# Shaping a minibinder against a TerB family protein

An isoleucine sits on a short loop between helices, offering a branched, oily side chain right beside a charged aspartate. It belongs to the target, a TerB family tellurite resistance protein from Bacteroidales.

Target sequence: MLTQNQKIAFTSILIEMANADGLIDARECVAVKKILSSLGVDNETFLLAREIPLPLAIDVMENASTEGKIFLAKKLVEVIDADEKVADTEIALLNAVAHRLKIDSYFK

The 63-residue binder starts as: MSLREELEELFDTEKILEAFGGDEEELEEFIDFIAEEIEESGDKEEVISNHNAYMIQFLLSLN

Backbone model:
């Protein structure tokens, strides 16, 4: 489904989502960890992803299949929904990613 | 006040404990992990401003 480079980029985008509002949010962090574990992302891969700028990560995800792009967007929604608060910065990041990857029509 | 005590004031430890399923040892280990990262890097502001990334890293290292 995702190549190794796409998993790294995917992870980078999730990290940016978790940091989007600057607040400590353990529930979002647990949600992100569960997603990464389900993909087989280990600590070494996570550390690589921390070094990837968001624009580059999005460029890498542009090469993913439509299914991989939709999977990313659904996981971003899961992270946003992990706590009681939905920050405007999180919504902006989700919308930017969905527009960039041309998958807006899959979200309602 | 110690670095550990400062971190406990900065973090919503009750909310973090809930996310760890009530495991107080994991909470203490997480706070120790952050303090160690601050000492190793020498950059407290970087570690605190990126604490969510460090928390995810900590969680991945547990299993």
């Amino acid at each position: 489904m995702l190549t190794q480079n796409q998993k790294i980029a995917f992870t980078s985008i999730l990290i940016e989502m978790a940091n989007a509002d600057g607040l400590i949010d353990a529930r979002e962090c647990v949600a992100v960890k569960k997603i990464l574990s389900s993909l087989g992302v280990d600590n070494e891969t996570f550390l690589l992803a921390r070094e990837i700028p968001l624009p580059l990560a999005i460029d890498v995800m542009e090469n993913a299949s439509t299914e991989g792009k939709i999977f990313l967007a659904k996981k971003l929604v899961e992270v946003i929904d992990a706590d009681e608060k939905v920050a405007d910065t999180e919504i902006a990041l989700l919308n930017a990613v969905a527009h960039r990857l041309k998958i807006d029509s899959y979200f309602k | 006040m110690s670095l550990r005590e400062e971190l406990e004031e900065l973090f919503d430890t009750e909310k973090i404990l809930e996310a760890f399923g009530g495991d107080e040892e994991e909470l203490e280990e997480f706070i120790d992990f952050i303090a160690e990262e601050i000492e190793e890097s020498g950059d407290k502001e970087e570690v605190i401003s990126n604490h969510n990334a460090y928390m995810i890293q900590f969680l991945l290292s547990l299993n």

All structures here are models, and every statement about binding is a prediction drawn from them, with nothing measured. Mutations are always in the binder, and each design is built on and compared with the best so far, called the working design.

## Helix 4, the binder's main contact surface

With tyrosine in place of Met55, computed binding goes down. Both side chains reach from helix 4 to the target's Ala26 and Cys29. The ring finds no new partner, and its hydroxyl may be poorly suited to this small, nonpolar patch.

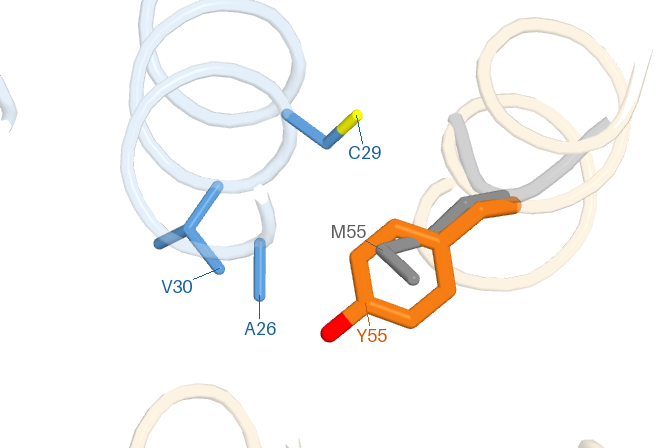
Tyrosine (new, orange) in place of Met55 (old, gray), with target Ala26, Cys29 and Val30 in blue. Dashes in these pictures mark polar contacts in a single prediction; only those that persist from model to model count as bonds in the text.

Serine in place of Asn52 is predicted to be harmless but no improvement, so asparagine stays. Its amide hydrogen-bonds to the target backbone at Ala18, Leu23 and Asp25. Serine keeps only the Ala18 bond and rests against target Ala18 and Asn19, suggesting that the fuller network is dispensable.

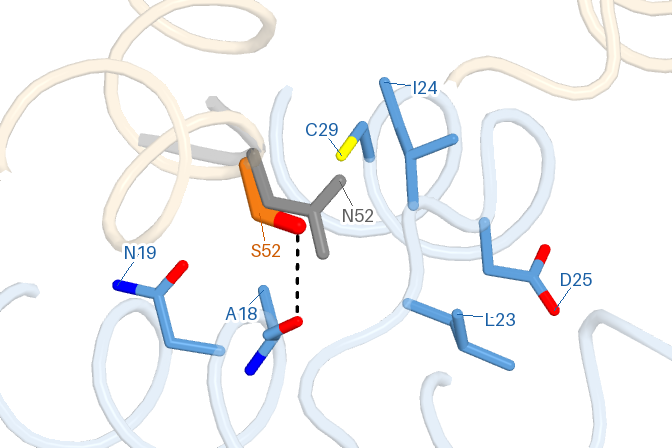
Serine in place of Asn52, beside target Ala18, Asn19, Leu23 and Asp25.

Asparagine in place of both Ala19 and Leu59, with leucine in place of Glu46, sends computed binding far down. The variant cannot be placed reliably on the target. Originally, Ala19 touches target Ala26, Glu46 pairs with target Arg50, and Leu59 covers target Cys29, Val30 and Lys33. Lost nonpolar packing and lost charge pairing could each contribute.

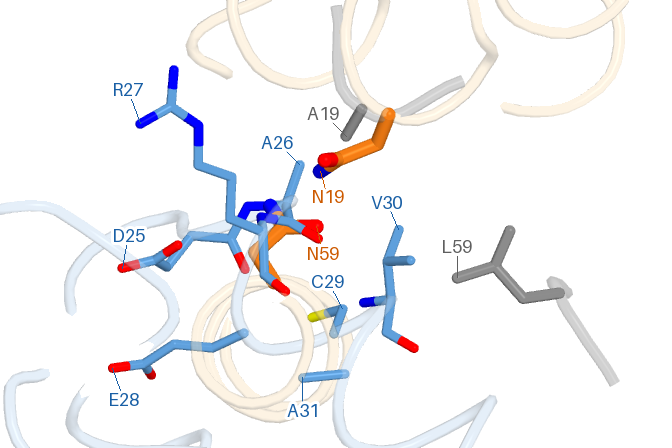
Asparagine in place of Leu59 and Ala19, overlaid on the earlier pose near target Ala26, Cys29 and Val30.

Leucine in place of Ile48 is predicted to be helpful and enters the working design. Neither side chain holds a steady target contact, although binder Ala19 now meets target Arg27. Leucine generally suits helices better than isoleucine, so the benefit may come through helix 4 itself.

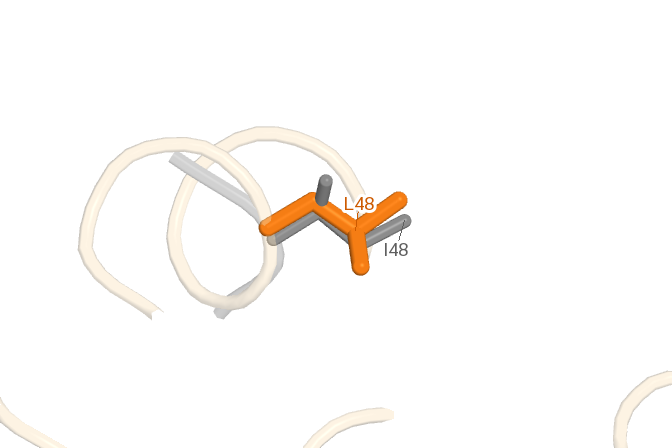
Leucine in place of Ile48, with no target residue near enough to draw.

The next design has methionine in place of Lys15, tyrosine in place of Glu18 and Leu60, and leucine in place of Gln57. Computed binding falls. Glu18's salt bridge to target Arg27 and Gln57's hydrogen bond to target Arg50 disappear. Tyr60 reaches farther, to target Val41, Asp42 and Asn43, but the polar losses may outweigh that.

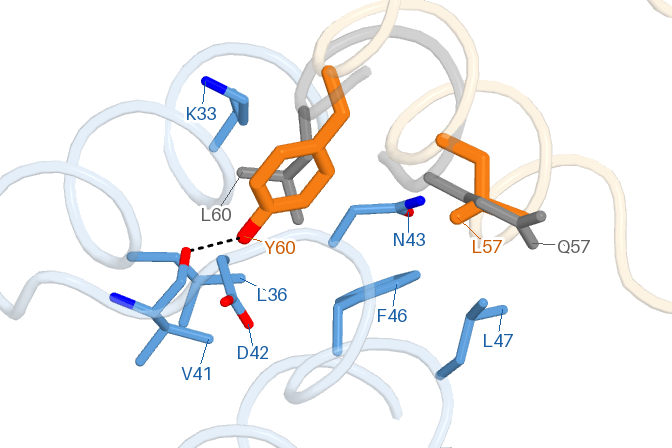
Tyrosine in place of Leu60 and leucine in place of Gln57, near target Val41, Phe46 and Leu47.

Alanine in place of Leu59 is predicted to be harmful. Leucine spans the target's Cys29, Val30 and Lys33, whereas alanine's methyl group reaches only Lys33. Binder Ala19 and Met55 also lose contacts. This stretch of target helix appears to need a longer side chain to cover it.

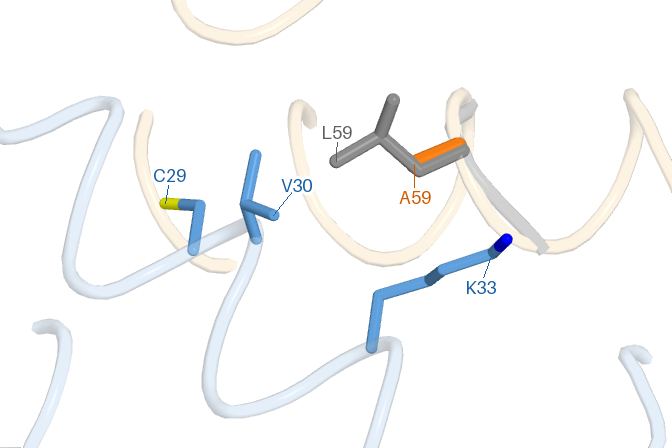
Alanine in place of Leu59, facing target Cys29, Val30 and Lys33.

## The target's Ile24 loop and its neighbors

With serine in place of both His51 and Asn52, computed binding goes up, and both are carried forward. Ser51 still touches target Ile24 but gives up histidine's bond to its backbone. Ser52 bonds to the backbone of target Ala18 and Leu23, while binder Asn50 gains a hydrogen bond to target Asn19. Smaller side chains may let helix 4 settle more comfortably against the loop.

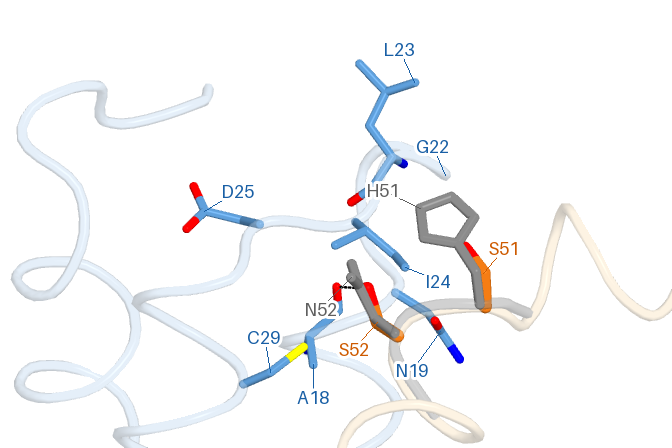
Serine in place of His51 and Asn52, beside target Ala18, Asn19, Leu23 and Ile24.

Methionine in place of Phe11, lysine in place of Glu18 and leucine in place of Ala53 together lower computed binding. Leu53 adds contact with target Ile15 and Asn19, but position 11 lets go of target Ile24 and position 18 loses its salt bridge. A positive lysine cannot pair with target Arg27, which may explain part of the decline.

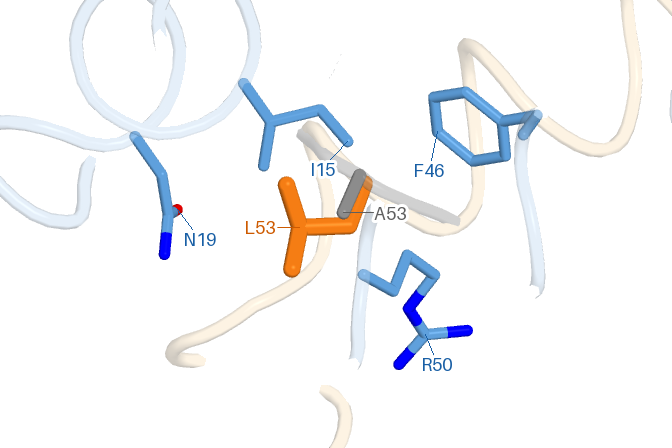
Leucine in place of Ala53, among target Ile15, Asn19, Phe46 and Arg50.

A design with histidine in place of Phe11, methionine in place of Glu18 and isoleucine in place of Tyr54 also loses computed binding. His11, on a binder loop, adds a bond to the backbone of target Ile24. However, the salt bridge to target Arg27 vanishes again, and Ile54 only grazes target Arg50, where the tyrosine rested. The individual costs cannot be separated.

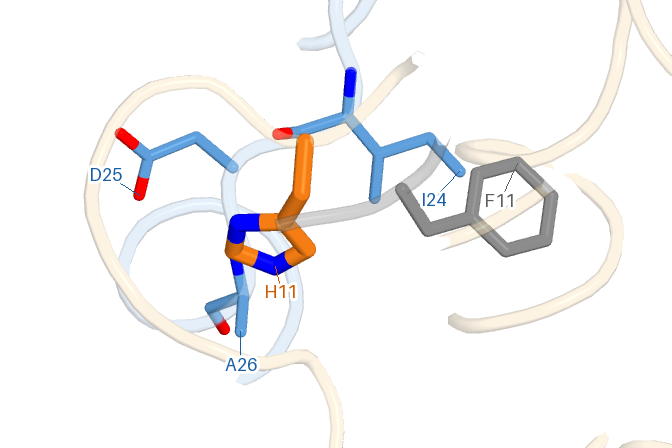
Histidine in place of Phe11 near target Ile24, Asp25 and Ala26, with the old binder overlaid on the new pose.

Leucine in place of Ser49 plus methionine in place of Ser52 is predicted to be harmful. Position 49 stays at the fringe of the interface. Met52 spreads along the target loop but cannot donate serine's hydrogen bonds to target Ala18 and Leu23. Oily bulk may be a poor match for that polar backbone.

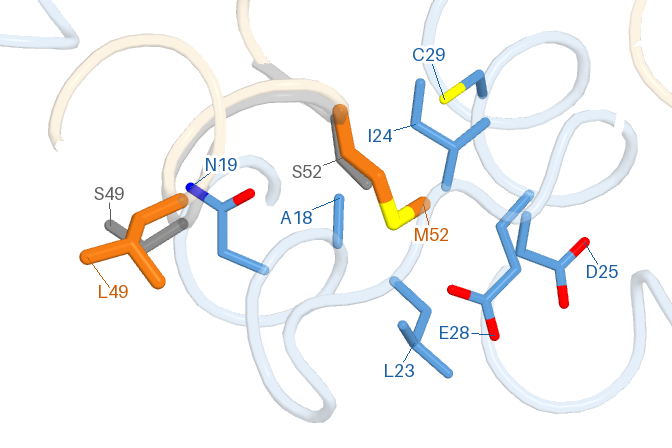
Methionine in place of Ser52 and leucine in place of Ser49, near target Ala18, Asn19 and Leu23.

## The target surface around Lys33 and Phe46

Isoleucine in place of Leu10 and phenylalanine in place of Leu60 leave computed binding about level, and neither is kept. Position 10, in helix 1, has no steady target partner. Phe60 retains target Lys33 and Phe46 and adds Leu36, Val41, Asp42 and Asn43, so a wider footprint need not mean a better prediction.

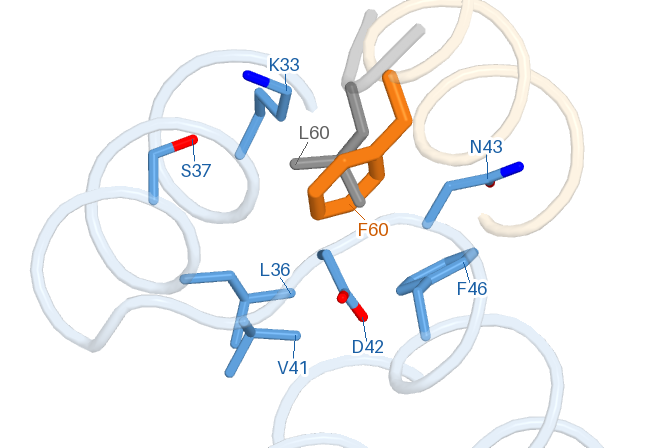
Phenylalanine in place of Leu60, among target Lys33, Leu36, Val41 and Phe46.

Arginine in place of Ser49, with phenylalanine in place of both Met55 and Leu60, raises computed binding, and this becomes the working design. Arg49 only brushes the target. Phe55 takes over methionine's contacts with target Ile24, Ala26 and Cys29, Phe60 again spreads widely, and binder Lys15 gains a salt bridge to target Asp83. Rigid nonpolar rings may fit these patches well, though no single mutation can take the credit.

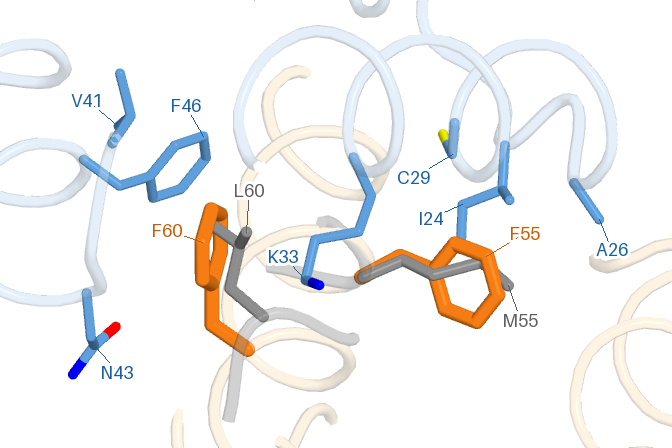
Phenylalanine in place of Met55 and Leu60, with target Ile24, Cys29, Lys33 and Phe46.

Isoleucine in place of Leu10, alanine in place of Lys15 and methionine in place of Leu59 are together predicted to be harmless, without a gain. Met59 adds target Cys29 to leucine's contacts, while helix 2 loses its salt bridges to target Asp83 and Arg27. Removing Lys15 also takes a positive charge away from that arginine, so the effects may cancel.

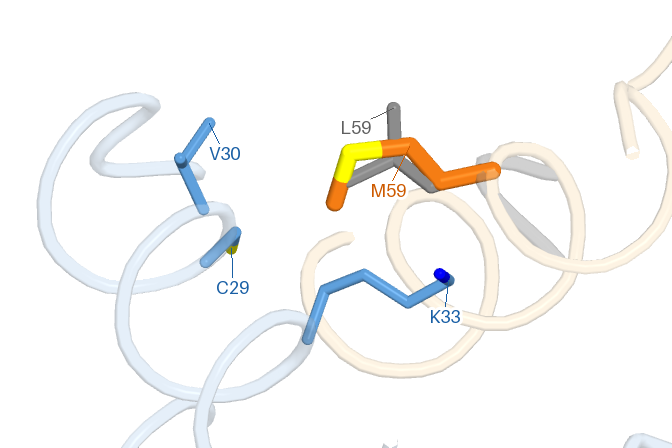
Methionine in place of Leu59, against target Cys29, Val30 and Lys33.

With only alanine in place of Lys15 and methionine in place of Leu59, computed binding again holds steady, and the working design stands. The same salt bridges go and the same packing appears. This suggests that the mutation at position 10, which merely skims target Leu23, matters little.

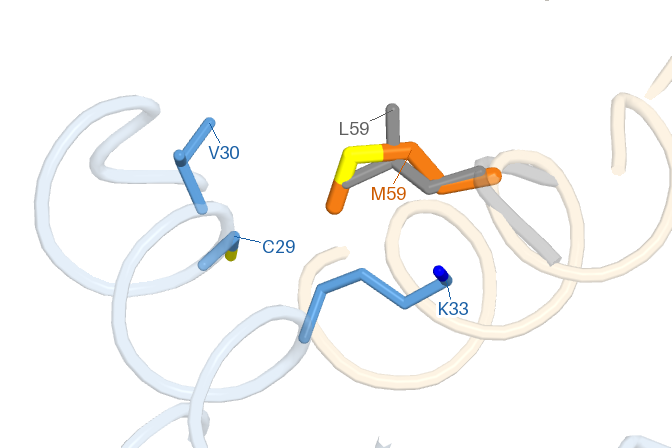
Methionine in place of Leu59, with target Cys29, Val30 and Lys33 alongside.

## The binder's supporting helices and the interface rim

Next come lysine in place of Glu8, asparagine in place of Asp23, histidine in place of Glu26 and serine in place of Glu36. Computed binding goes up, and all are kept. These positions, in helix 1, a loop and helix 3, have no steady target contact before or after, so contacts do not explain the gain. Each mutation removes a negative charge, perhaps easing repulsion in a very acidic binder.

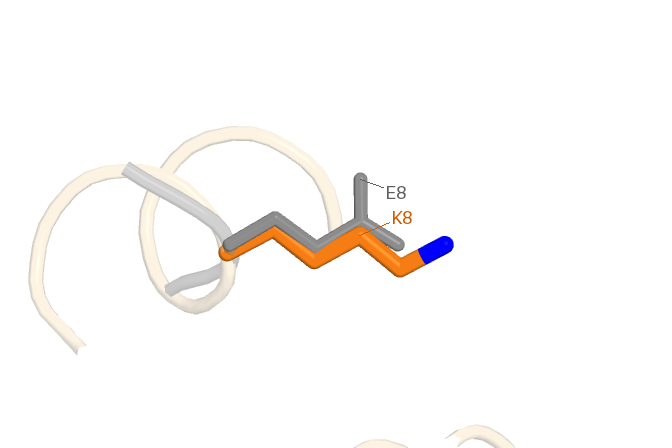
Lysine in place of Glu8, with no target residue within drawing range.

Aspartate in place of Phe30 is predicted to be very harmful. The phenylalanine extends from helix 3 onto target Ile24, and without it the model finds no dependable binding arrangement. A short, charged side chain is a poor partner for isoleucine and might also unsettle the binder's fold.

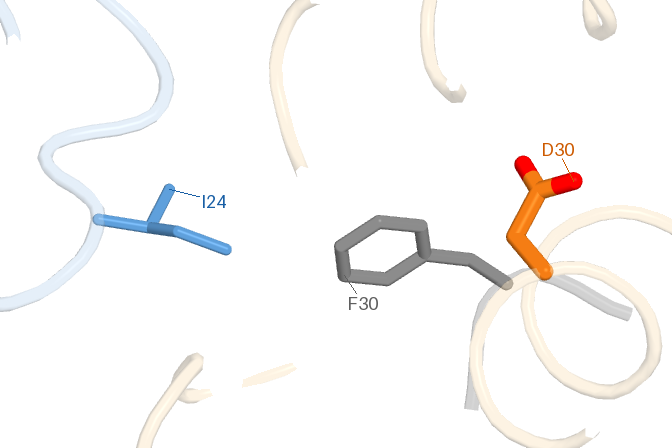
Aspartate in place of Phe30, overlaid on the earlier pose beside target Ile24.

With serine in place of Lys15, alanine in place of Leu48 and tyrosine in place of Arg49, computed binding drops sharply. Tyr49 settles on target Gly22, but the salt bridge to target Asp83 goes and binder Phe11 leaves target Leu23. Earlier designs tolerate losing Lys15, which casts suspicion on positions 48 and 49 without isolating either.

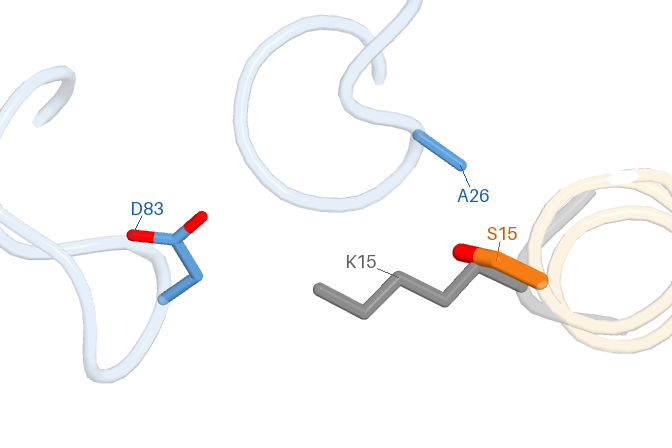
Serine in place of Lys15, near target Ala26 and Asp83.

Tyrosine in place of Asn63 makes little difference to computed binding and is not adopted. At the binder's tail, tyrosine lies against target Lys33, which asparagine scarcely reaches. A chain end may be too mobile for that contact to count for much.

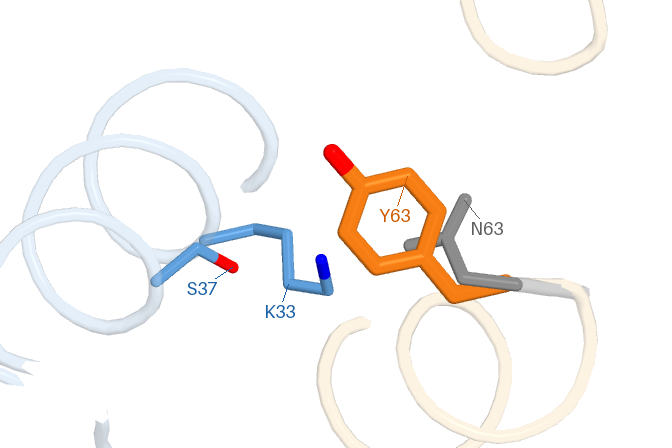
Tyrosine in place of Asn63, beside target Lys33 and Ser37.

Methionine in place of Arg49 and glutamine in place of Ser52 bring computed binding far down. Met49 remains peripheral, while Gln52 bonds to the backbone of target Gly22 and Leu23 as well as Ala18. Binder Phe11, however, loses target Leu23. The longer glutamine may crowd the loop, although losing arginine could also matter.

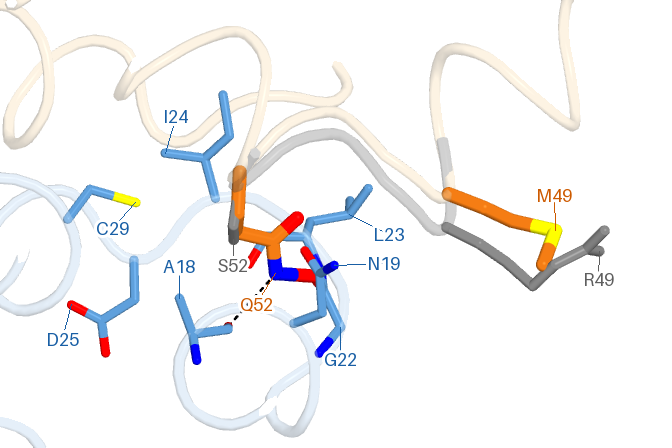
Glutamine in place of Ser52 and methionine in place of Arg49, near target Ala18, Asn19, Gly22 and Leu23.

## The interface as a whole

The best design is the one that introduces Lys8, Asn23, His26 and Ser36, on top of Leu48, Arg49, Ser51, Ser52, Phe55 and Phe60. Its computed binding is far above the starting design's, and its interface is modeled with confidence.

Its sequence: MSLREELKELFDTEKILEAFGGNEEHLEEFIDFIASEIEESGDKEEVLRNSSAYFIQFLFSLN

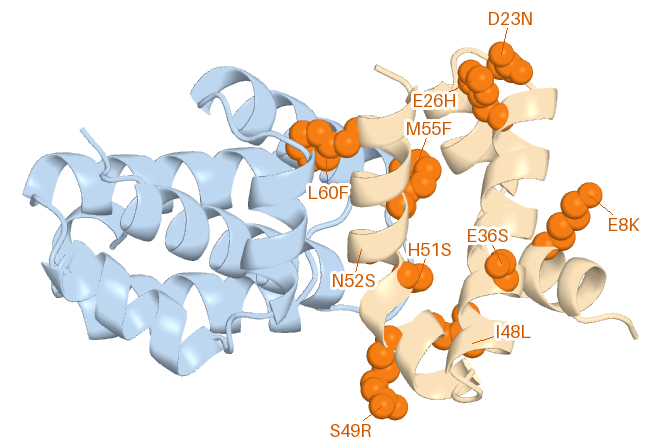
The final complex, with the target pale blue, the binder pale orange and side chains that differ from the start as orange spheres.

The predictions favor nonpolar cover for target Ile24, supplied by binder Phe11, Ile16, Phe30 and Phe55. Along helix 4, they favor substantial hydrophobic side chains at 56, 59 and 60, covering the target from Cys29 to Phe46, and small polar ones at 51 and 52 beside the loop. Binder Glu18 pairs with target Arg27, and binder Tyr54 and Gln57 engage target Arg50, though these are only tested in combinations. Leucine at 48 and a less acidic binder surface are also favored.

They argue against aspartate at binder position 30, tyrosine at 55, alanine at 59 and, less certainly, long side chains at 52, even ones that touch more of the target.